The starting design was a nanobody set against a helical face of a bacterial DUF1844 domain-containing protein. Its binding effects, like all structures and outcomes here, were predicted rather than measured.

Target sequence: MAEAPPSTVSFTAFVLSLAQAAAVHFGDRPDSSTGQKTTDLDAARQMIDTLAMIDEKIRGNLIIQERQLIEQLLYELRMKYVEMTQR

Starting nanobody: QVQLQESGGGLVQAGGSLRLSCAASGRTFSIIQDGWYRQAPGKERELVATISLLGFTKYADSVRGRFTIARDNAKNTVYLQMNSLNPEDTAVYYCNARVLGLNARGTYDYWGQGTQVTVSS

In silico complex, binder last:
């Protein structure tokens, strides 16, 4: 059987990976490359803004499940950001 | 739909530890939050711990520092590590999964059947 690498890219996988990368900057879990927990709220905000810009650029081109997912991810990230900046 | 099965409950002496597991099956890709709740006789069900889709955790004040929630995505399983148990932790523990609704009509909560945890002094 010939080996064919799976190269399927989905919107869901892409936005989840961006949201997870943003979440690392809150310092709640280790950075995969360094193994250390660091908090960088400026980087977190920049990643949130990036995801929000992508959401705006693709508005109207999502099926409902994709839209719900990105809205949920932005909600989680924004709420975490507010929590961290009110400390 | 999502099905949840708890395990790991039982009887333990005060000061001891237990690890609860909650295995999820079905449309697990729709889960946006996992949680553990507990209900003692005559009391309302109360939150113990949650872990969000992005891994952010929350704990009830009464368990903070003693309990740890964790998720193993490869196994579709959520764990609750309970250390330094005391008799007030005695309750039925319920696993919860919050999922995005079919046709994007909000969220739904799915619950396990519960597992009894009894802490004797």
């Amino acid at each position: 059987m010939a080996e064919a690498p799976p190269s399927t890219v989905s919107f869901t996988a892409f936005v989840l990976s961006l949201a997870q990368a943003a979440a690392v900057h809150f310092g709640d879990r280790p950075d995969s490359s360094t193994g250390q927990k660091t908090t960088d709220l400026d980087a977190a905000r920049q990643m949130i803004d990036t995801l929000a810009m992508i959401d705006e650029k693709i508005r109207g081109n999502l099926i409902i499940q994709e839209r719900q997912l990105i809205e949920q991810l932005l909600y989680e990230l924004r709420m975490k950001y507010v929590e961290m900046t009110q400390r | 739909q999502v099905q949840l099965q708890e395990s790991g409950g039982g009887l333990v002496q005060a000061g001891g530890s237990l690890r609860l597991s909650c295995a999820a099956s079905g449309r697990t890709f729709s889960i946006i939050q996992d949680g553990w709740y507990r209900q003692a006789p005559g009391k309302e069900r109360e939150l113990v711990a949650t872990i969000s889709l992005l891994g952010f955790t929350k704990y009830a004040d009464s368990v903070r520092g003693r309990f740890t929630i964790a998720r193993d995505n490869a196994k579709n399983t959520v764990y609750l590590q309970m250390n330094s148990l005391n008799p007030e932790d005695t309750a039925v523990y319920y696993c919860n999964a919050r999922v995005l609704g079919l046709n994007a009509r909000g969220t739904y909560d799915y619950w396990g059947q519960g597992t009894q945890v009894t802490v004797s002094s």

Residues are numbered sequentially along each chain, not by an antibody convention, and every mutation was in the nanobody. Its CDR2 loop made most of the contacts. Leu53, Leu54 and Phe56 lay against a largely nonpolar stretch of the target, and Ser52 hydrogen-bonded to target Glu76. From CDR1, Ile32 rested on target Gln72, while Leu100 and Ala104 of CDR3 reached target Gln68 and Ile64, respectively.

Round 1 changed leucine 54 to lysine and glycine 106 to asparagine. Leu54 had nestled among target Ala19, Gln20, Leu73, Glu76 and Leu77, its backbone hydrogen-bonding to Arg29 and Glu76. Gly106, in CDR3, only grazed target Gln68. The variant was predicted to bind far worse and had no reliable placement. Burying a charge among nonpolar groups is costly, which made the lysine the likelier cause.

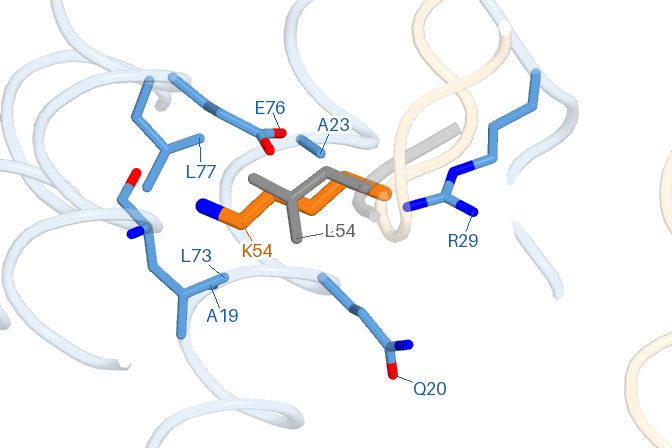
Leucine 54 to lysine, laid onto the earlier pose near target Ala19, Leu73 and Leu77, with the old side chain gray, the new one orange and target residues blue. Here and below, any dashes link polar atoms that lie close in one sampled model; the text follows the consensus of the predictions, so the two can differ.

Round 2 returned to the starting design, changing isoleucine 32 to leucine, leucine 53 to lysine and phenylalanine 56 to isoleucine. On the target, Ile32 had touched Gln72, Leu53 had met Leu16 and Leu73, and Phe56 had covered Ala23, Phe26, Leu77 and Lys80. Predicted affinity was much lower, and the new contacts were uncertain. A charge facing leucines and the loss of a broad ring could both have hurt.

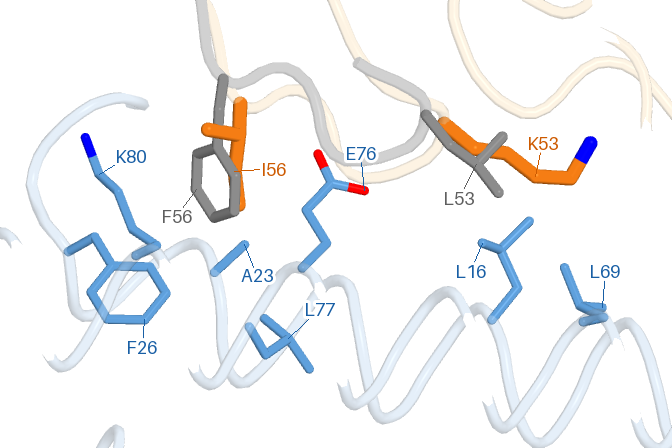
Phenylalanine 56 to isoleucine and leucine 53 to lysine, with target Leu16, Phe26 and Leu77.

In round 3, isoleucine 32 to glutamine accompanied phenylalanine 56 to tyrosine, altering the residues beside target Gln72 and Phe26, respectively. The modelled interface deteriorated sharply, leaving no dependable arrangement. Tyrosine keeps the ring, but its hydroxyl needs room and a polar partner, which this site may have lacked. The glutamine could also have contributed.

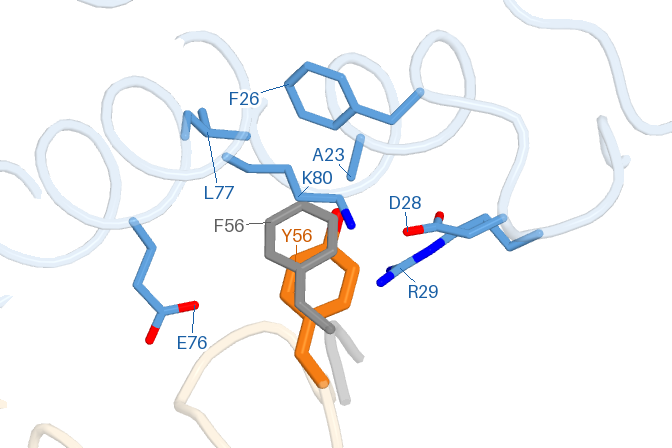
Phenylalanine 56 to tyrosine, with target Ala23, Phe26 and Lys80.

Round 4 made two CDR3 mutations, leucine 100 to tyrosine and glycine 101 to isoleucine. Leu100 had leaned on target Gln68, which Gly101 just brushed. The pair was predicted to diminish binding, and the nanobody's position became unclear. A large ring at position 100 may have been hard to accommodate.

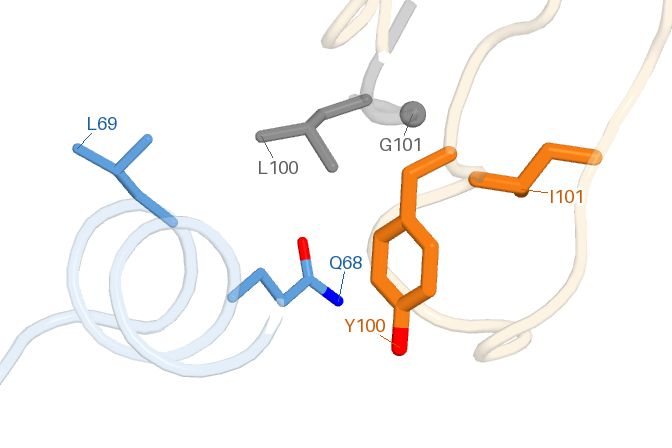
Leucine 100 to tyrosine and glycine 101 to isoleucine, with target Gln68 and Leu69.

Round 5 changed leucine 54 to arginine and phenylalanine 56 to arginine. Both original side chains had pressed against target Leu77 and its neighbours. Predicted affinity fell steeply, with no convincing complex. The arginines probably suited this nonpolar patch poorly, and target Arg29 and Lys80 may have repelled them.

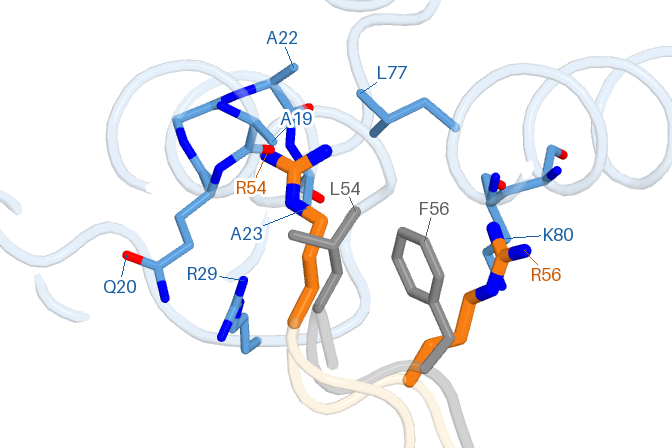
Leucine 54 to arginine and phenylalanine 56 to arginine, laid onto the earlier pose near target Arg29, Leu77 and Lys80.

Round 6 combined leucine 53 to arginine, glycine 101 to serine and arginine 105 to leucine. Leu53 had contacted target Leu16 and Leu73, whereas the two CDR3 residues skimmed target Gln68. This design was predicted to bind much worse and could not be placed with confidence. As in round 2, a charge at position 53 was a plausible cause.

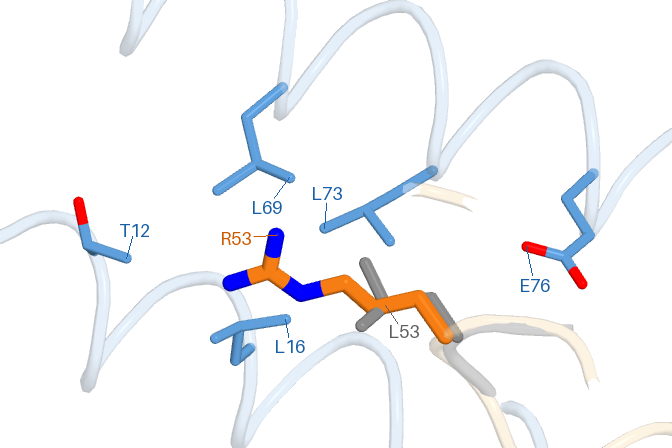
Leucine 53 to arginine, with target Leu16, Leu69 and Leu73.

Round 7 paired isoleucine 32 to asparagine, at the contact with target Gln72, with leucine 54 to isoleucine, beside target Ala19, Leu73 and Leu77. The mutations were predicted to diminish binding greatly, and no trustworthy pose emerged. Isoleucine is as nonpolar as leucine but branches closer to the backbone, so shape may have mattered at position 54, though the asparagine's share was unknown.

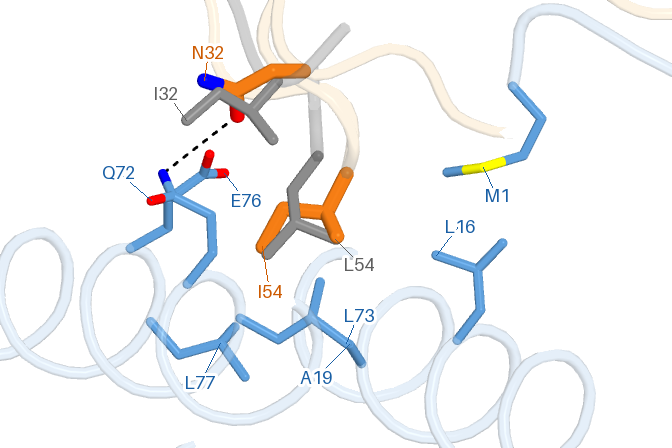
Leucine 54 to isoleucine and isoleucine 32 to asparagine, with target Ala19, Gln72 and Leu73.

Round 8 changed glycine 55 to glutamate in CDR2 and threonine 107 to proline in CDR3. Neither original residue had steady contact with the target. The modelled interface improved, and this became the best design so far. Glu55 formed a salt bridge with target Arg29, while Pro107 made no lasting contact. The charge pair was the likelier explanation, since it added an attraction without replacing a packed side chain, but proline may also have stiffened its loop.

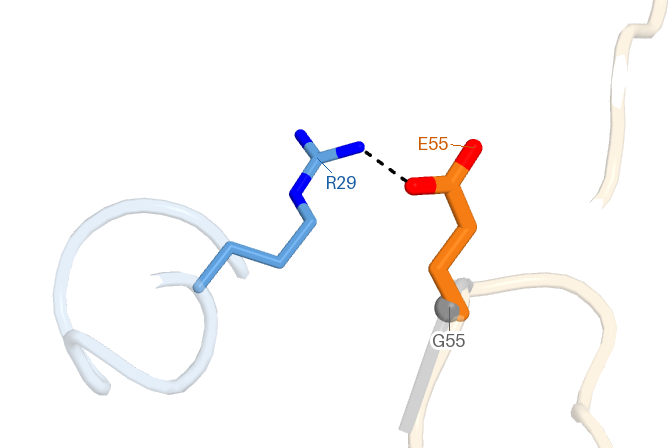
Glycine 55 to glutamate, with target Arg29.

With both mutations carried forward, round 9 changed leucine 53 to tyrosine and alanine 104 to valine. Leu53 had sat against target Leu16 and Leu73, and Ala104 now only grazed target Ile64 and Gln68. Predicted affinity was far lower than for the best design so far, and the binding mode was unresolved. Both replacements were larger, so crowding was a possible reason.

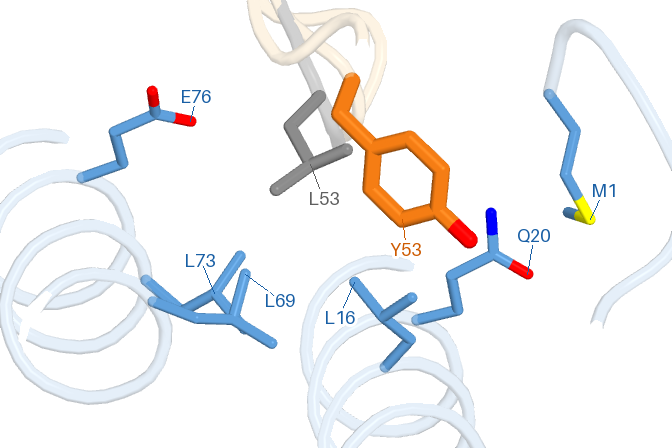
Leucine 53 to tyrosine, with target Leu16, Gln20 and Leu73.

Round 10 brought phenylalanine 56 to asparagine and leucine 100 to isoleucine. In the best design so far, Phe56 lay on target Ala23, Phe26, Glu76 and Lys80, and Leu100 on target Gln68. The modelled interface deteriorated badly, with no reliable contacts to inspect. A small amide probably could not cover the surface that the ring had.

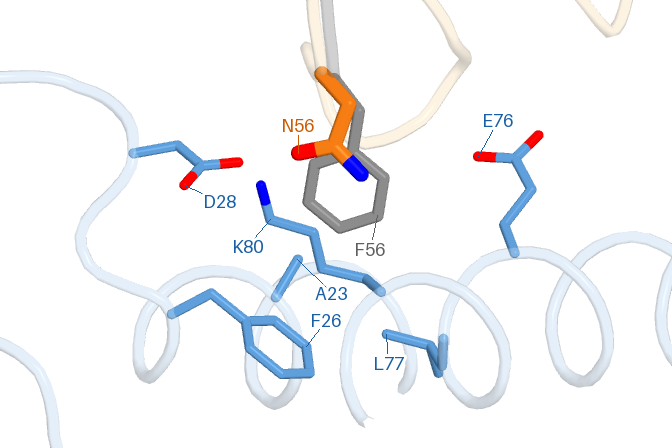
Phenylalanine 56 to asparagine, laid onto the earlier pose near target Ala23, Phe26 and Lys80.

Round 11 changed serine 52 to tryptophan, leucine 54 to methionine and leucine 100 to tyrosine. On the target, Ser52 had hydrogen-bonded to Glu76, Leu54 had filled the site by Leu73 and Leu77, and Leu100 had touched Gln68. The variant was predicted to bind far worse, and its orientation was uncertain. Tryptophan may have overfilled a serine-sized space, although either other mutation could have added to the loss.

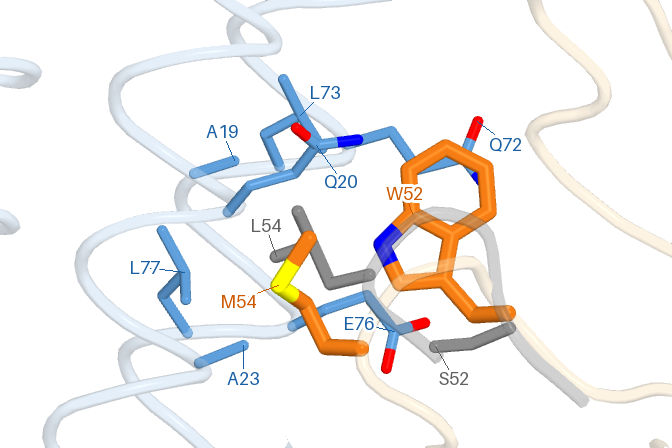
Leucine 54 to methionine and serine 52 to tryptophan, with target Leu73, Glu76 and Leu77.

In round 12, isoleucine 32 to phenylalanine came with leucine 54 to threonine. Ile32 had rested on target Gln72, and Leu54 between target Ala19, Leu73 and Leu77. Predicted affinity dropped markedly, and no credible pose remained. Threonine, being shorter and more polar, probably filled the leucine's site poorly.

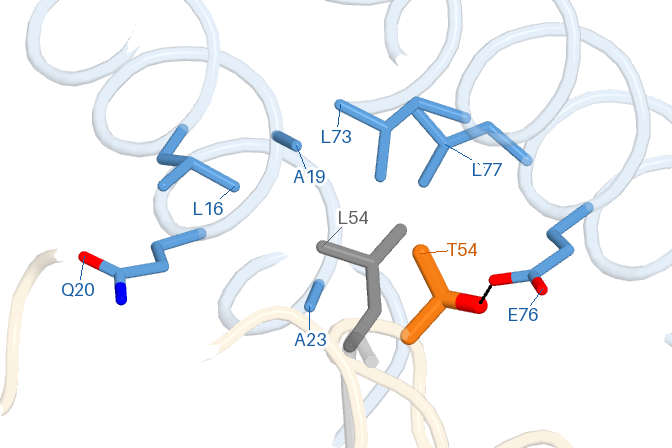
Leucine 54 to threonine, with target Ala19, Leu73 and Leu77.

Round 13 changed serine 52 to tyrosine and leucine 53 to aspartate, replacing the partners of target Glu76 and of target Leu16 and Leu73, respectively. Together they were predicted to diminish binding severely, leaving the complex poorly defined. The ring may have been too bulky, and aspartate would have brought a negative charge to nonpolar surface near target Glu76.

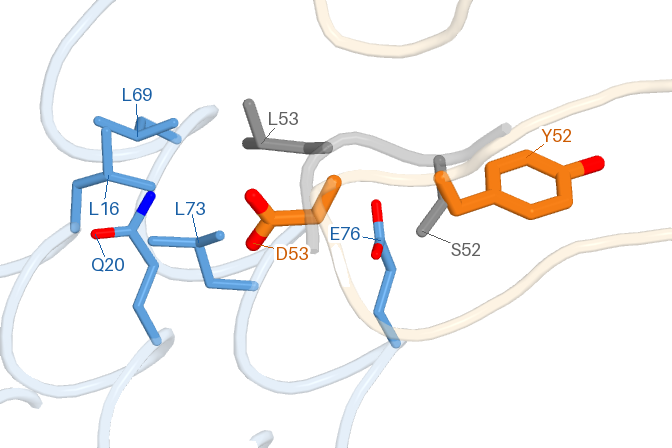
Leucine 53 to aspartate and serine 52 to tyrosine, laid onto the earlier pose near target Leu16, Leu73 and Glu76.

Round 14 combined isoleucine 32 to serine with glutamate 55 to aspartate. Ile32 had touched target Gln72, and Glu55 had paired with target Arg29. Predicted affinity was about the same, and the variant was not kept. Asp55 preserved the salt bridge, while Ser32 had no steady contact. The nanobody shifted so that its Leu53 and Leu100 met target Gln72. Its Leu53 also gained a backbone hydrogen bond to target Glu76, against which Leu54 no longer packed. These adjustments may have offset the missing isoleucine.

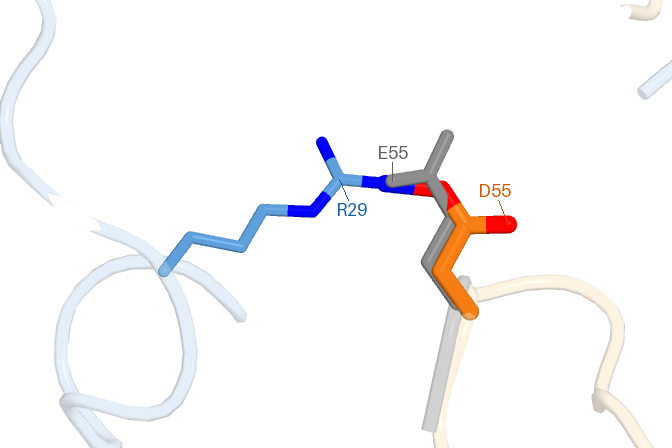
Glutamate 55 to aspartate, with target Arg29.

Round 15 changed phenylalanine 29 to threonine in CDR1, along with leucine 54 to lysine. The nanobody's Phe29 had no steady contact, while Leu54 still sat by target Leu73 and Leu77. The design was predicted to bind much worse and lacked a dependable placement. Lysine 54 had now fared poorly with two different companions, strengthening the case against it.

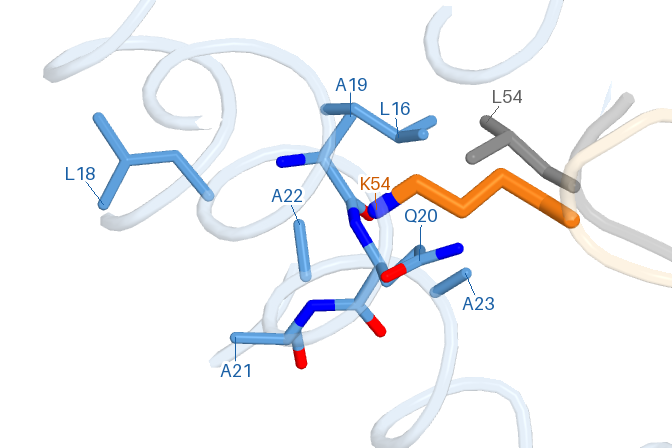
Leucine 54 to lysine, laid onto the earlier pose near target Leu16, Ala19 and Gln20.

Round 16 paired serine 52 to asparagine with leucine 100 to isoleucine, at the hydrogen bond to target Glu76 and the contact with target Gln68. The pair was predicted to boost binding and entered the best design so far. Asn52 kept the hydrogen bond, and Ile100 reached target Leu69 as well as Gln68, although Leu54 lost its packing and backbone bond with target Glu76. The added nonpolar contact may have helped, but neither mutation was tested alone. The result also pointed to position 56 as the main problem in round 10.

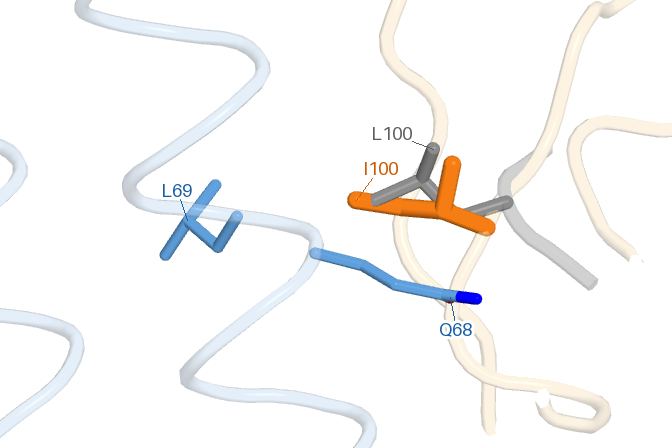
Leucine 100 to isoleucine, with target Gln68 and Leu69.

From that design, round 17 changed leucine 54 to glutamine and glycine 101 to lysine. Leu54 had packed on target Ala19, Gln20, Leu73 and Leu77, and the Gly101 backbone now hydrogen-bonded to target Gln68. The modelled interface deteriorated greatly, and the fit became indeterminate. Even an uncharged polar group seemed ill suited to position 54, though the lysine may have disturbed CDR3.

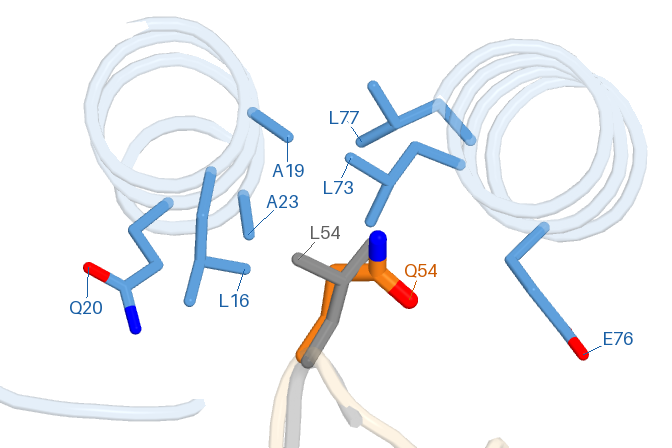
Leucine 54 to glutamine, laid onto the earlier pose near target Ala19, Leu73 and Leu77.

Round 18 changed isoleucine 100 to asparagine and asparagine 103 to leucine. Ile100 had lain against target Gln68 and Leu69, and the Asn103 backbone had bonded to Gln68. Predicted affinity was lower. Asn100 only brushed target Gln68 and Gln72, and Leu103 barely reached Gln68. Losing both the packing and the hydrogen bond probably loosened the loop's hold.

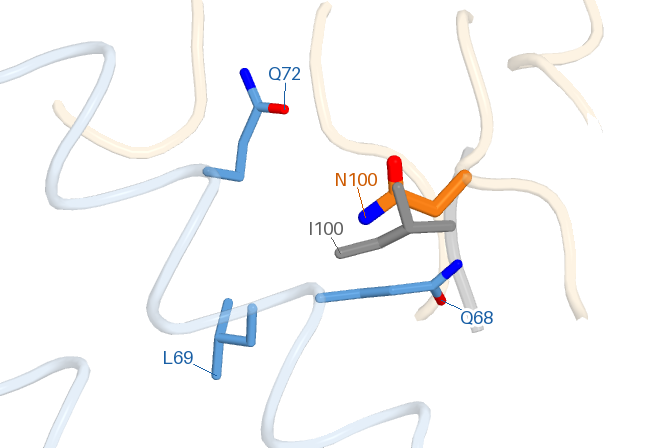
Isoleucine 100 to asparagine, with target Gln68, Leu69 and Gln72.

Round 19 combined isoleucine 31 to valine in CDR1 with glycine 101 to isoleucine and leucine 102 to glutamate in CDR3. Only Gly101 had a steady contact, its backbone bond to target Gln68. The variant was predicted to bind better and became the best design so far. Val31 had no steady contact, Ile101 grazed target Gln65, and Glu102 packed against it. The backbone bond from the nanobody's Asn103 moved from target Gln68 to Gln65, and its Phe29 gained contact with target Glu66 and Leu69. The benefit probably came from this broader rearrangement, which no single mutation could be credited with. Isoleucine 101 had also appeared in round 4, so either tyrosine 100 caused that loss or the surrounding sequence mattered.

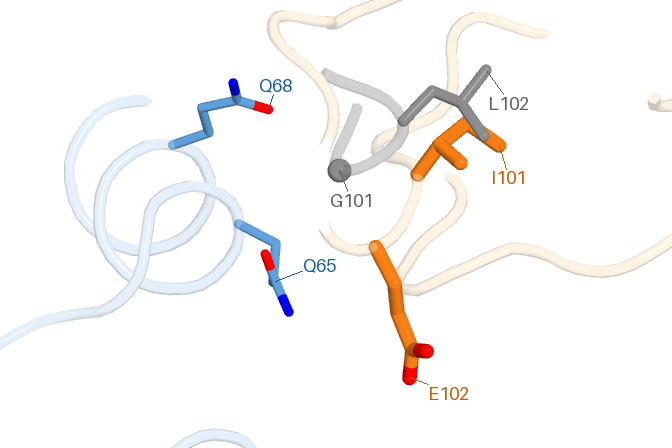
Glycine 101 to isoleucine and leucine 102 to glutamate, with target Gln65 and Gln68.

That design was the best overall, carrying Val31, Asn52, Glu55, Ile100, Ile101, Glu102 and Pro107. It was predicted to bind far better than the start, with moderate confidence in the modelled interface.

Final nanobody: QVQLQESGGGLVQAGGSLRLSCAASGRTFSVIQDGWYRQAPGKERELVATINLLEFTKYADSVRGRFTIARDNAKNTVYLQMNSLNPEDTAVYYCNARVIIENARGPYDYWGQGTQVTVSS

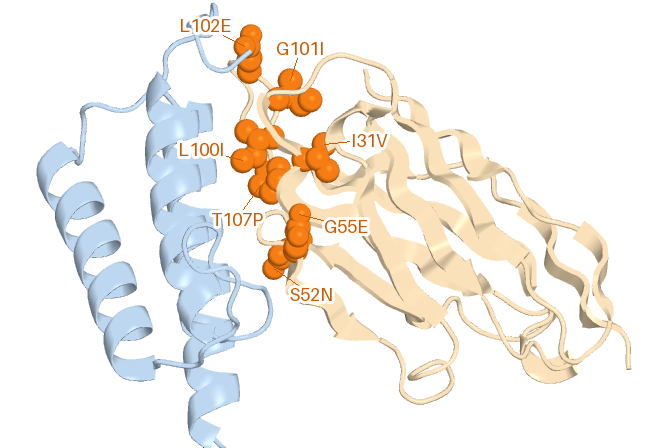
The final complex, with the target pale blue, the nanobody pale orange and the side chains that differ from the start as orange spheres.

The predictions favored an intact nonpolar core in CDR2: Leu53 on target Leu73, Leu54 among target Ala19, Gln20, Leu73 and Leu77, and Phe56 against target Ala23, Phe26 and Lys80. Every variant altering one of these was predicted to bind far worse, even with similar side chains, although each carried other mutations too. Beside that core, the models favored a compact hydrogen-bonding residue at position 52 for target Glu76 and an acidic one at 55 for target Arg29.

Farther along, they favored a branched nonpolar side chain at 100 against target Gln68 and Leu69, the nanobody's Phe29 near target Leu69, and CDR3 backbone bonds to target Gln65 and Gln68. Position 32 could give up its contact in at least one setting. The changes to avoid, by these predictions, were charged or polar groups in the CDR2 core, large rings at 52 or 53, and tyrosine or asparagine at 100.